Side chains at the interface of a minibinder and gas vesicle protein K

The surface this binder covers on gas vesicle protein K, from Haloferacales, is mostly helical. Valines, methionines and tyrosines form a hydrophobic patch, glycines leave room for large side chains to settle against the helices, and several acidic residues line the edges. The binder is a helical miniprotein of 78 residues.

Target sequence: MEPELRGELEMAADELVTELVDLGLAETGQGPPSTEYILGMMEVILYGMIDDQLSESEMMVLDGDQVVREVRQIVYRREDDVRTELNQHDGGSINDTTTKIFDS

Starting binder: SSIYRRLFRFIYFEIRRLKRQGFSREEIEEIVAEYVKEEIEEILEEEDEDDDDDDDEVIEALLNEFKFPIRYLLKRVR

Here is the predicted structure of the unmutated complex.
């Protein structure tokens, strides 16, 4: 992957940690999305950015397995950041509420 | 290990493959949604022997989670 594209993906991944957690919390309504879902959405968005920025001739010479490996590396290096962001929004309160409902 | 990691990668490559074959966005959305459903069913059968009654609700919940990624990539992938 070209360094300029990789740098753009890294910057986007940093921004997406907060943005996707905020969006996931707003859309689910039932509780926070999983860390794995947020990381998956980040991965999807990075794939879309690659396809937006490459011409068809560039896509034809792209090693798809390498792209997946690099995207996943970028995404999963932010796993702890995503987990921390999710915990900061609702980490203690949601579990306590759910536990009381189940214990009735 | 994660169903999300397995399926998001699968969705991306299937959308690329189908677009290269000349399918329309509407056709690809239907095809990929069905593939995702089949993969979810297969994964659930591999991991759990006794939860047949809950599978339909789990399958629908997972399918709903993948609708946005499918539509997003349909707009982006060439």

Every structure and binding verdict here is a prediction from a modeled interface, not a measurement.

The binder starts out using helices 1 and 3 and its tail. On helix 1, Tyr4 and Phe8 lie against target Tyr37, while Tyr12 and Phe13 reach target Tyr47 and Val68, respectively. Helix 3 covers target Met41, Val44 and Ile45, and the tail meets target Asp51 and Asp52. Each mutant is made from, and compared with, the parent sequence, meaning the best design so far.

Take D50T+R78P. Binder Asp50 is a loop residue with no stable target contact, while the terminal Arg78 hydrogen bonds to the backbone of target Asp51, Asp52 and Leu54. When binding is modeled, the pair hurts it. No reliable bound structure emerges. Proline has neither arginine's hydrogen bond donors nor a backbone NH, so it may release the tail, though Thr50 could also contribute.

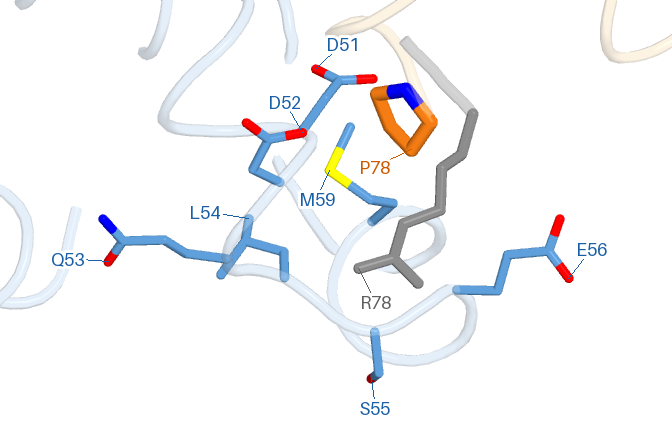
R78P overlaid on the parent pose, with the old side chain gray, the new one orange, and target residues including Asp51, Asp52 and Leu54 blue. Here and below, any dashes link polar atoms that lie close in one sampled model; a bond that most other predictions lack is treated as absent in the text.

P69S+R78P combines the same tail edit with one in helix 3, where Pro69 rests on target Met41 and Val44. For predicted binding, the combination is detrimental. The binder again cannot be placed with confidence. R78P is the shared suspect, but neither mutant tests it alone.

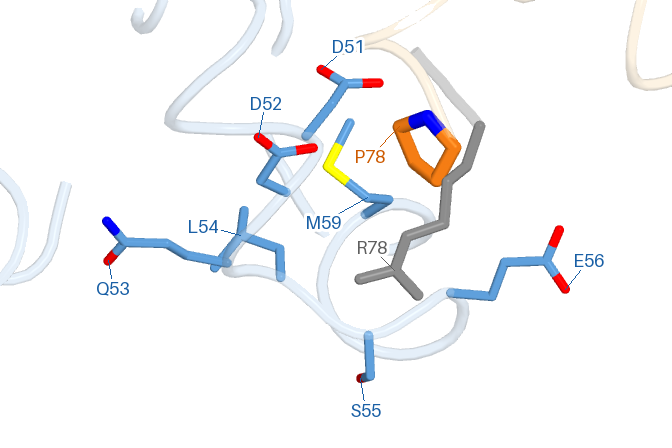
R78P from this mutant, overlaid on the parent pose near target Asp51, Asp52 and Leu54.

E65Q+V77L changes Glu65 in helix 3, which lies against target Tyr37 and makes a backbone hydrogen bond with it, and tail residue Val77, which touches target Asp51. The change greatly increases predicted affinity, and this mutant becomes the parent sequence. Both new residues keep those contacts. Elsewhere, binder Arg78 gains a salt bridge to target Asp51, Phe13 reaches target Asp65, and Tyr12 trades its hydrogen bond to target Asp51 for packing on Val68. Binder Arg9 leaves target Val68 and the like-charged Arg72. Removing a negative charge plausibly suits this acidic target, and leucine may seat the tail better, but the two effects cannot be separated.

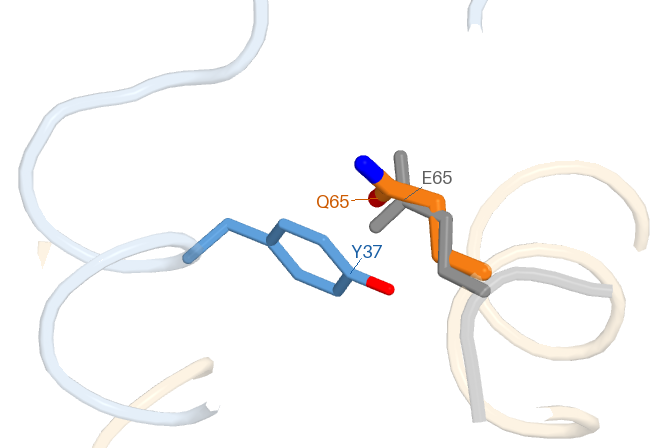
E65Q beside target Tyr37.

In R16K+L44F, helix 1 gives up Arg16, which now rests against target Leu62, and helix 2 gives up Leu44, which has no regular partner on the target. With these edits in place, predicted binding is much weaker than for the parent sequence. The binder shifts, with Lys16 forming a salt bridge to target Asp51 and Phe44 meeting target Phe102. Binder Phe8 loses target Val44, and Arg9 loses the salt bridge it had to target Asp65. The new contacts apparently do not repay those losses.

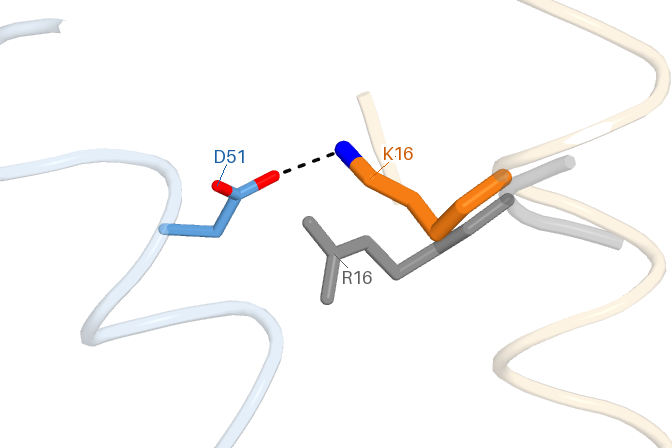
R16K and target Asp51, with the parent binder superimposed on the mutant pose.

I3P+P69S replaces Ile3, which makes no lasting contact from the start of helix 1, and Pro69, which sits on target Met41. Evaluated in the model, these edits hurt binding badly. Ser69 keeps target Met41 and hydrogen bonds to Tyr37, and Pro3 meets target Phe102, but the pose moves and binder Arg5 loses contacts with target Arg72 and Tyr76. Adding one proline and removing another may alter how both helices lie.

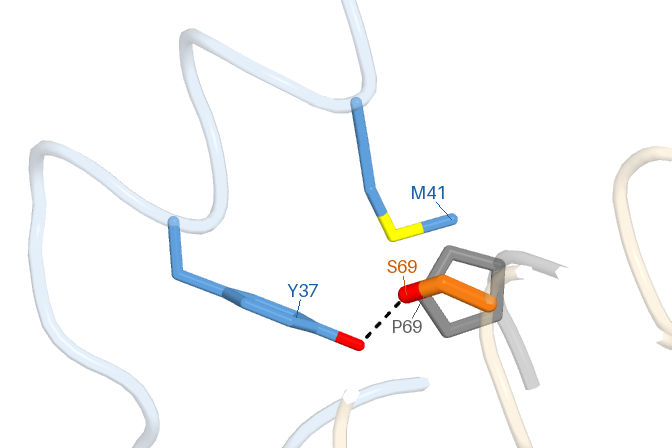
P69S near target Tyr37 and Met41, with the parent binder superimposed on the mutant pose.

E47M+V58L edits a loop glutamate and a helix 3 valine, neither in steady contact with the target. For predicted binding, the pair is strongly detrimental. The new side chains make no steady contacts either, and the only loss is a backbone hydrogen bond between binder Ser1 and target Glu36. The contacts do not explain a drop this large.

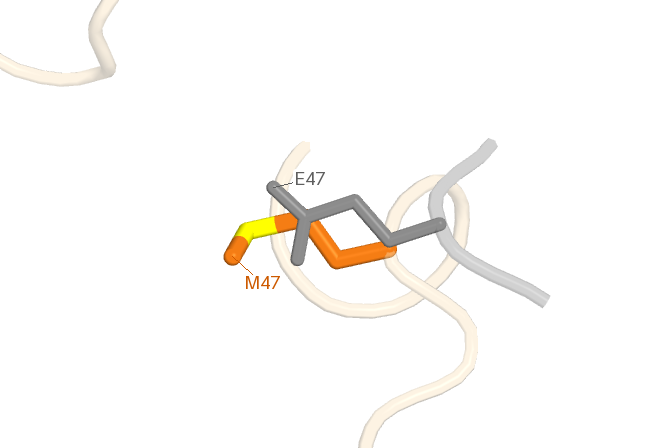
E47M, with no target residue near enough to draw.

Y4M+Y12F swaps two helix 1 tyrosines. Tyr4 leans on target Glu36 and Tyr37, and Tyr12 nestles among target Tyr47, Val67 and Val68. The change sharply decreases the binder's expected affinity, and the model settles on no dependable pose. Losing the flat ring at position 4, the hydroxyl at position 12, or both could be responsible.

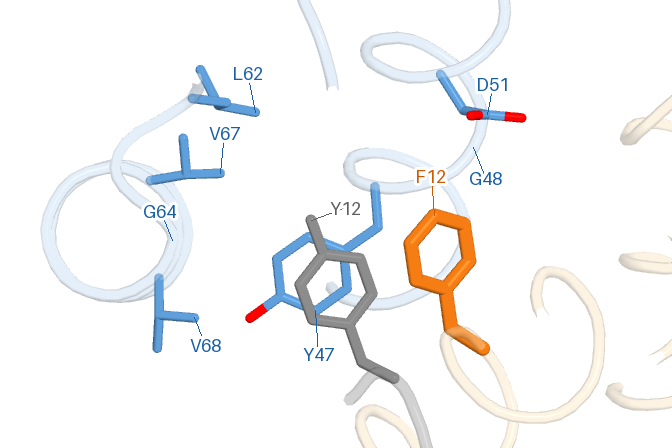
Y12F among target Tyr47, Asp51, Val67 and Val68.

I3P+E47M brings together edits at binder Ile3 and Glu47, both outside the parent's stable interface. With them in place, computed binding is far weaker than for the parent sequence. In a displaced pose, Pro3 touches target Phe102 and Met47 touches target Ile101, while binder Arg9 loses target Asp65. The new residues may favor a different, poorer arrangement against the target's C-terminal end.

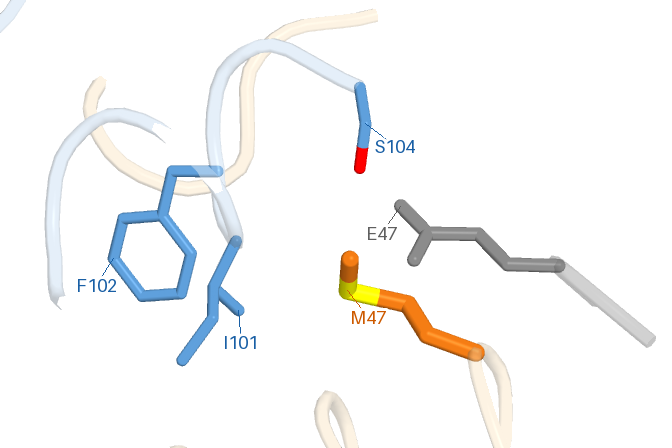
E47M near target Ile101, Phe102 and Ser104.

E47M+F68S pairs that loop edit with replacement of Phe68, whose ring on helix 3 covers target Met41. Modeling shows the pair hurting binding severely, with no trustworthy placement of the binder. Aromatic rings pack well against methionine, and serine is probably too small and polar to substitute. However, E47M also appears in two other poor mutants, so the blame is uncertain.

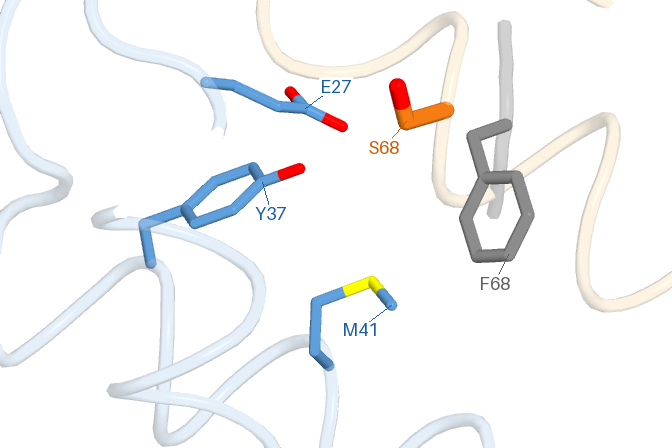
F68S beside target Glu27, Tyr37 and Met41.

Y12V+Y72L changes a ring on each contact helix: Tyr12, against target Tyr47, Val67 and Val68, and Tyr72, against target Val44 and Ile45. For modeled binding, this is highly detrimental. The bound arrangement is unresolved, but the smaller aliphatic side chains would likely cover less of the hydrophobic patch, and valine is also a modest helix former.

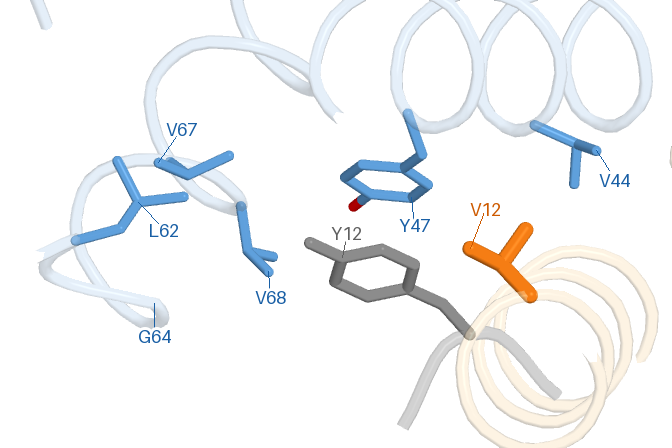
Y12V among target Val44, Tyr47, Val67 and Val68.

R16K+L74I alters Arg16, the neighbor of target Leu62, and Leu74, a helix 3 residue with no consistent target contact. The change greatly decreases predicted affinity. Ile74 stays off the target, while Lys16 again pairs with target Asp51 in a shifted pose that breaks the bridge from binder Arg9 to target Asp65. Lysine keeps the charge but lacks arginine's broad, flat tip, which may matter here.

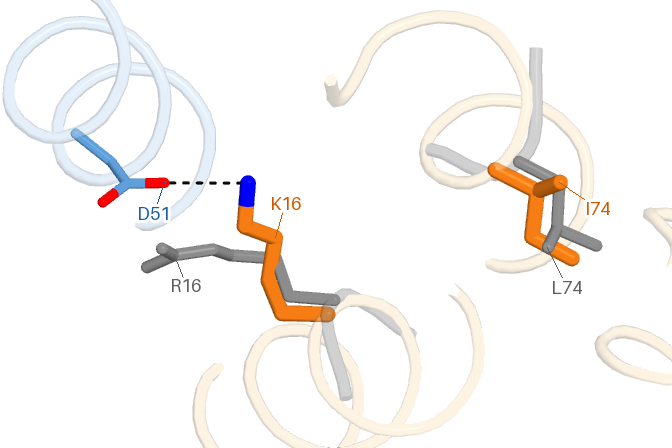
R16K+L74I and target Asp51, with the parent binder superimposed on the mutant pose.

P69G+L73V edits two helix 3 residues, Pro69 on target Met41 and Leu73 on target Val44 and Tyr47. With both in place, binding is expected to be much weaker than for the parent sequence. The binder repositions. Gly69 makes a backbone hydrogen bond to target Tyr37 but no longer covers Met41, and Val73 reaches only target Val44. Reduced hydrophobic bulk and a more flexible helix are plausible causes.

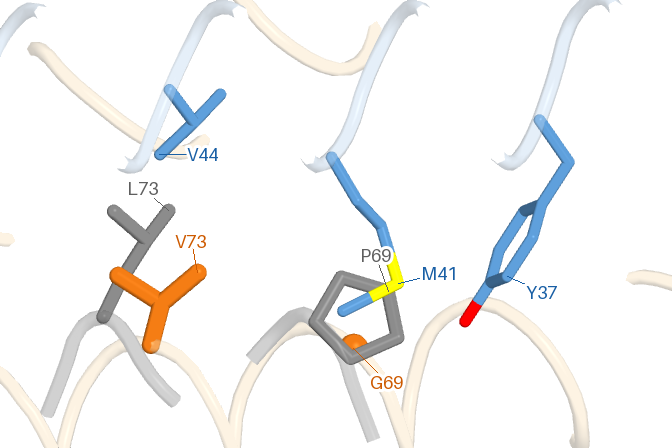
P69G+L73V near target Tyr37, Met41 and Val44, with the parent binder superimposed on the mutant pose.

F13A+R16K acts on adjacent turns of helix 1, where Phe13 lies across target Gly64, Asp65 and Val68, and Arg16 meets target Leu62. When binding is computed, the pair hurts it a great deal. Ala13 holds no steady contact, and Lys16 once more bridges to target Asp51 as the binder moves. Seeing that rearrangement with different partner edits points toward R16K, although the lost ring may add to it.

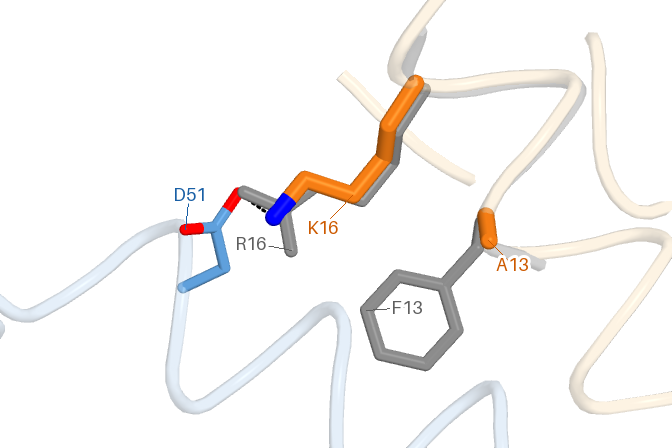
F13A+R16K and target Asp51, with the parent binder superimposed on the mutant pose.

E45I+Q65M changes Glu45 in helix 2, which has no steady target partner, and Gln65, which has packing and a backbone hydrogen bond with target Tyr37. For predicted binding, the edits are very detrimental. There is no dependable complex to inspect. Two added hydrophobic side chains might disturb the binder's polar surface, but that is a guess.

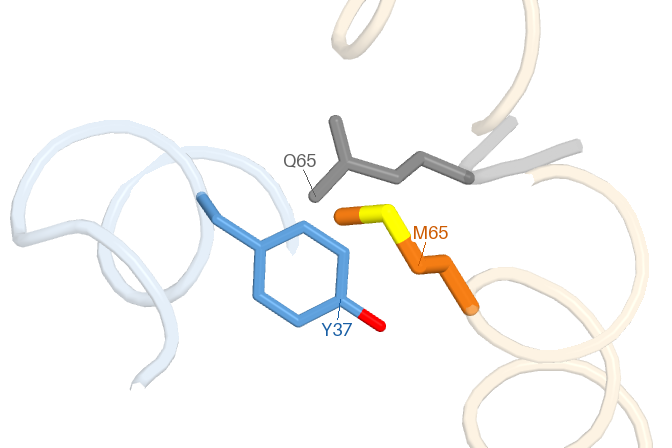
Q65M beside target Tyr37.

R9Y+F13V replaces Arg9, the salt bridge partner of target Asp65, and Phe13, which covers target Gly64, Asp65 and Val68. This helix 1 change steeply decreases computed affinity. Tyr9 packs against target Val68, and Val13 finds no stable contact. Binder Leu73 also loses target Tyr47, and Arg78 loses its salt bridge to target Asp51. A neutral ring probably cannot replace a charge pair on this acidic surface.

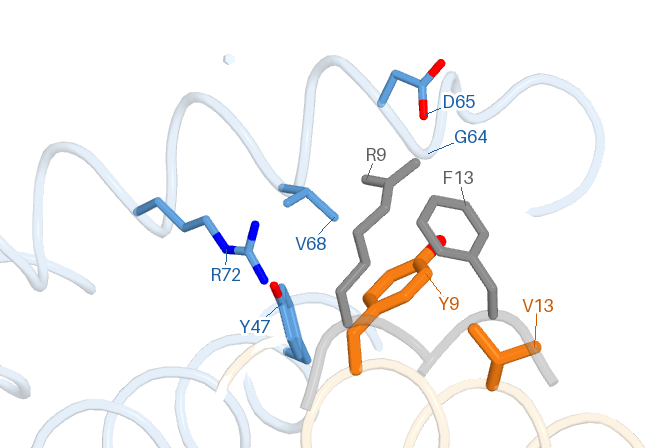
R9Y+F13V near target Gly64, Asp65, Val68 and Arg72.

R5Q+F8L lies earlier on helix 1. Arg5 touches target Tyr76 and makes a backbone hydrogen bond with target Arg72 despite their like charges, while Phe8 spans target Tyr37, Gly40, Met41 and Val44. With these edits, modeled binding is far weaker than for the parent sequence, and the pose is uncertain. Leucine may fill the space over target Gly40 less well than a ring, and any relief of repulsion seems insufficient.

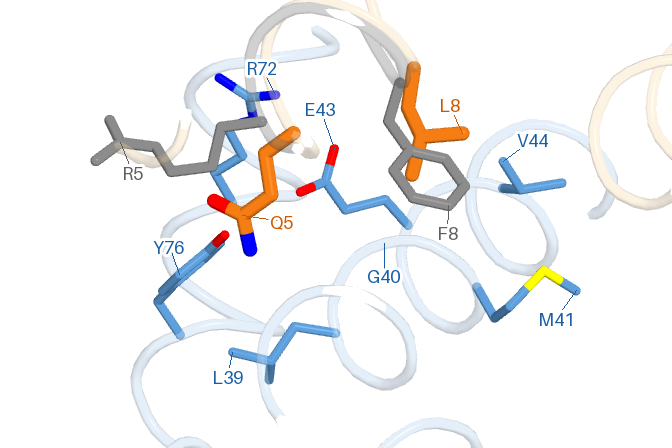
R5Q+F8L overlaid on the parent pose near target Gly40, Met41, Val44, Arg72 and Tyr76.

R76K+L77I sits where helix 3 meets the tail. Arg76 lies over target Gly48 and forms a salt bridge with target Asp52, and Leu77 touches target Asp51. Evaluated computationally, the pair hurts binding greatly, leaving no convincing docked structure. Charge and hydrophobicity are preserved, so side chain reach or shape presumably matters at one or both positions.

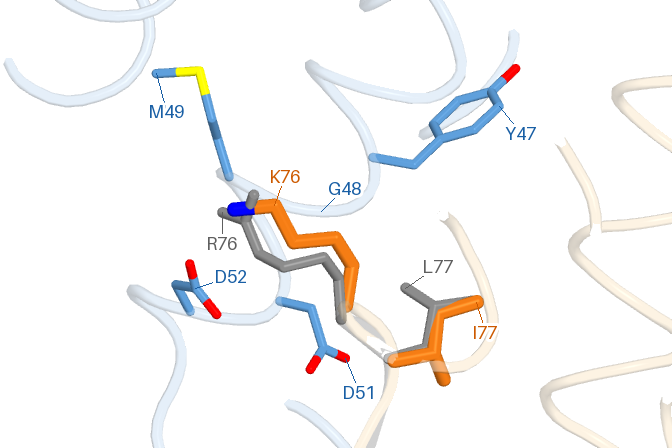
R76K+L77I overlaid on the parent pose near target Gly48, Asp51 and Asp52.

F13V+A61D changes Phe13, on target Gly64, Asp65 and Val68, and Ala61, a helix 3 residue without a steady contact. For predicted binding, the pair is beneficial, and it is carried forward. Val13 only grazes target Gly64 and Asp65, and Asp61 just brushes target Gln30. Binder Gln65 stops packing on target Tyr37, but binder Arg9 gains target Val68, Tyr12 gains target Gly64, and Arg16 hydrogen bonds to the backbone of target Met59. A smaller residue 13 may let its neighbors settle closer. Since F13V fares badly alongside R9Y, any such benefit may require Arg9, or the gain may come from A61D.

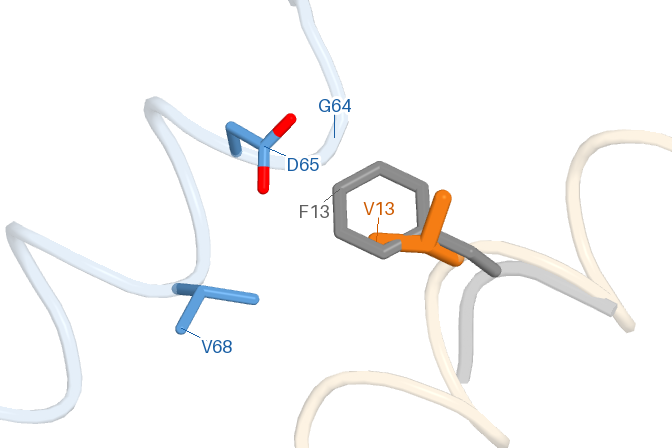
F13V beside target Gly64, Asp65 and Val68.

The best design overall is therefore F13V+A61D+E65Q+V77L, which has a confidently modeled interface and is predicted to bind far better than the starting binder.

Final binder: SSIYRRLFRFIYVEIRRLKRQGFSREEIEEIVAEYVKEEIEEILEEEDEDDDDDDDEVIEDLLNQFKFPIRYLLKRLR

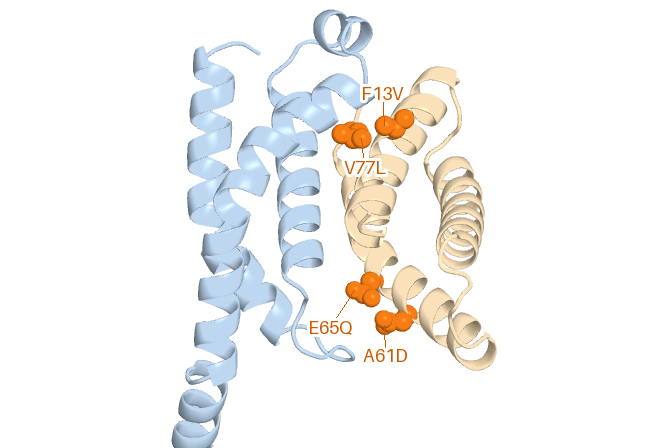
The whole final complex, with the target pale blue, the binder pale orange, and side chains that differ from the start as orange spheres.

For this target, the predictions favor a bulky hydrophobic center bordered by arginines, with the caveat that every edit is tested in a pair. In the center, they favor aromatic rings at binder positions 4, 8, 12, 68 and 72, plus Pro69 and Leu73, covering target Tyr37, Met41, Val44, Tyr47 and Val68. At the edges, they favor binder Arg9, Arg76 and Arg78 pairing with target Asp65, Asp52 and Asp51, respectively. Binder Arg16 and Arg20 donate hydrogen bonds to the target backbone around Met59, and binder Arg5 lies against target Arg72 and Tyr76. Neutral Gln65 with Leu77 is preferred in the binder, as is Val13 with Asp61.

The predictions disfavor mutants that shrink the central side chains, exchange interface arginines for lysine or neutral residues, put proline near either end, or add hydrophobic bulk outside the interface. They also disfavor new contacts that come with moving the whole binder, particularly when binder Arg9 loses its hold on target Asp65.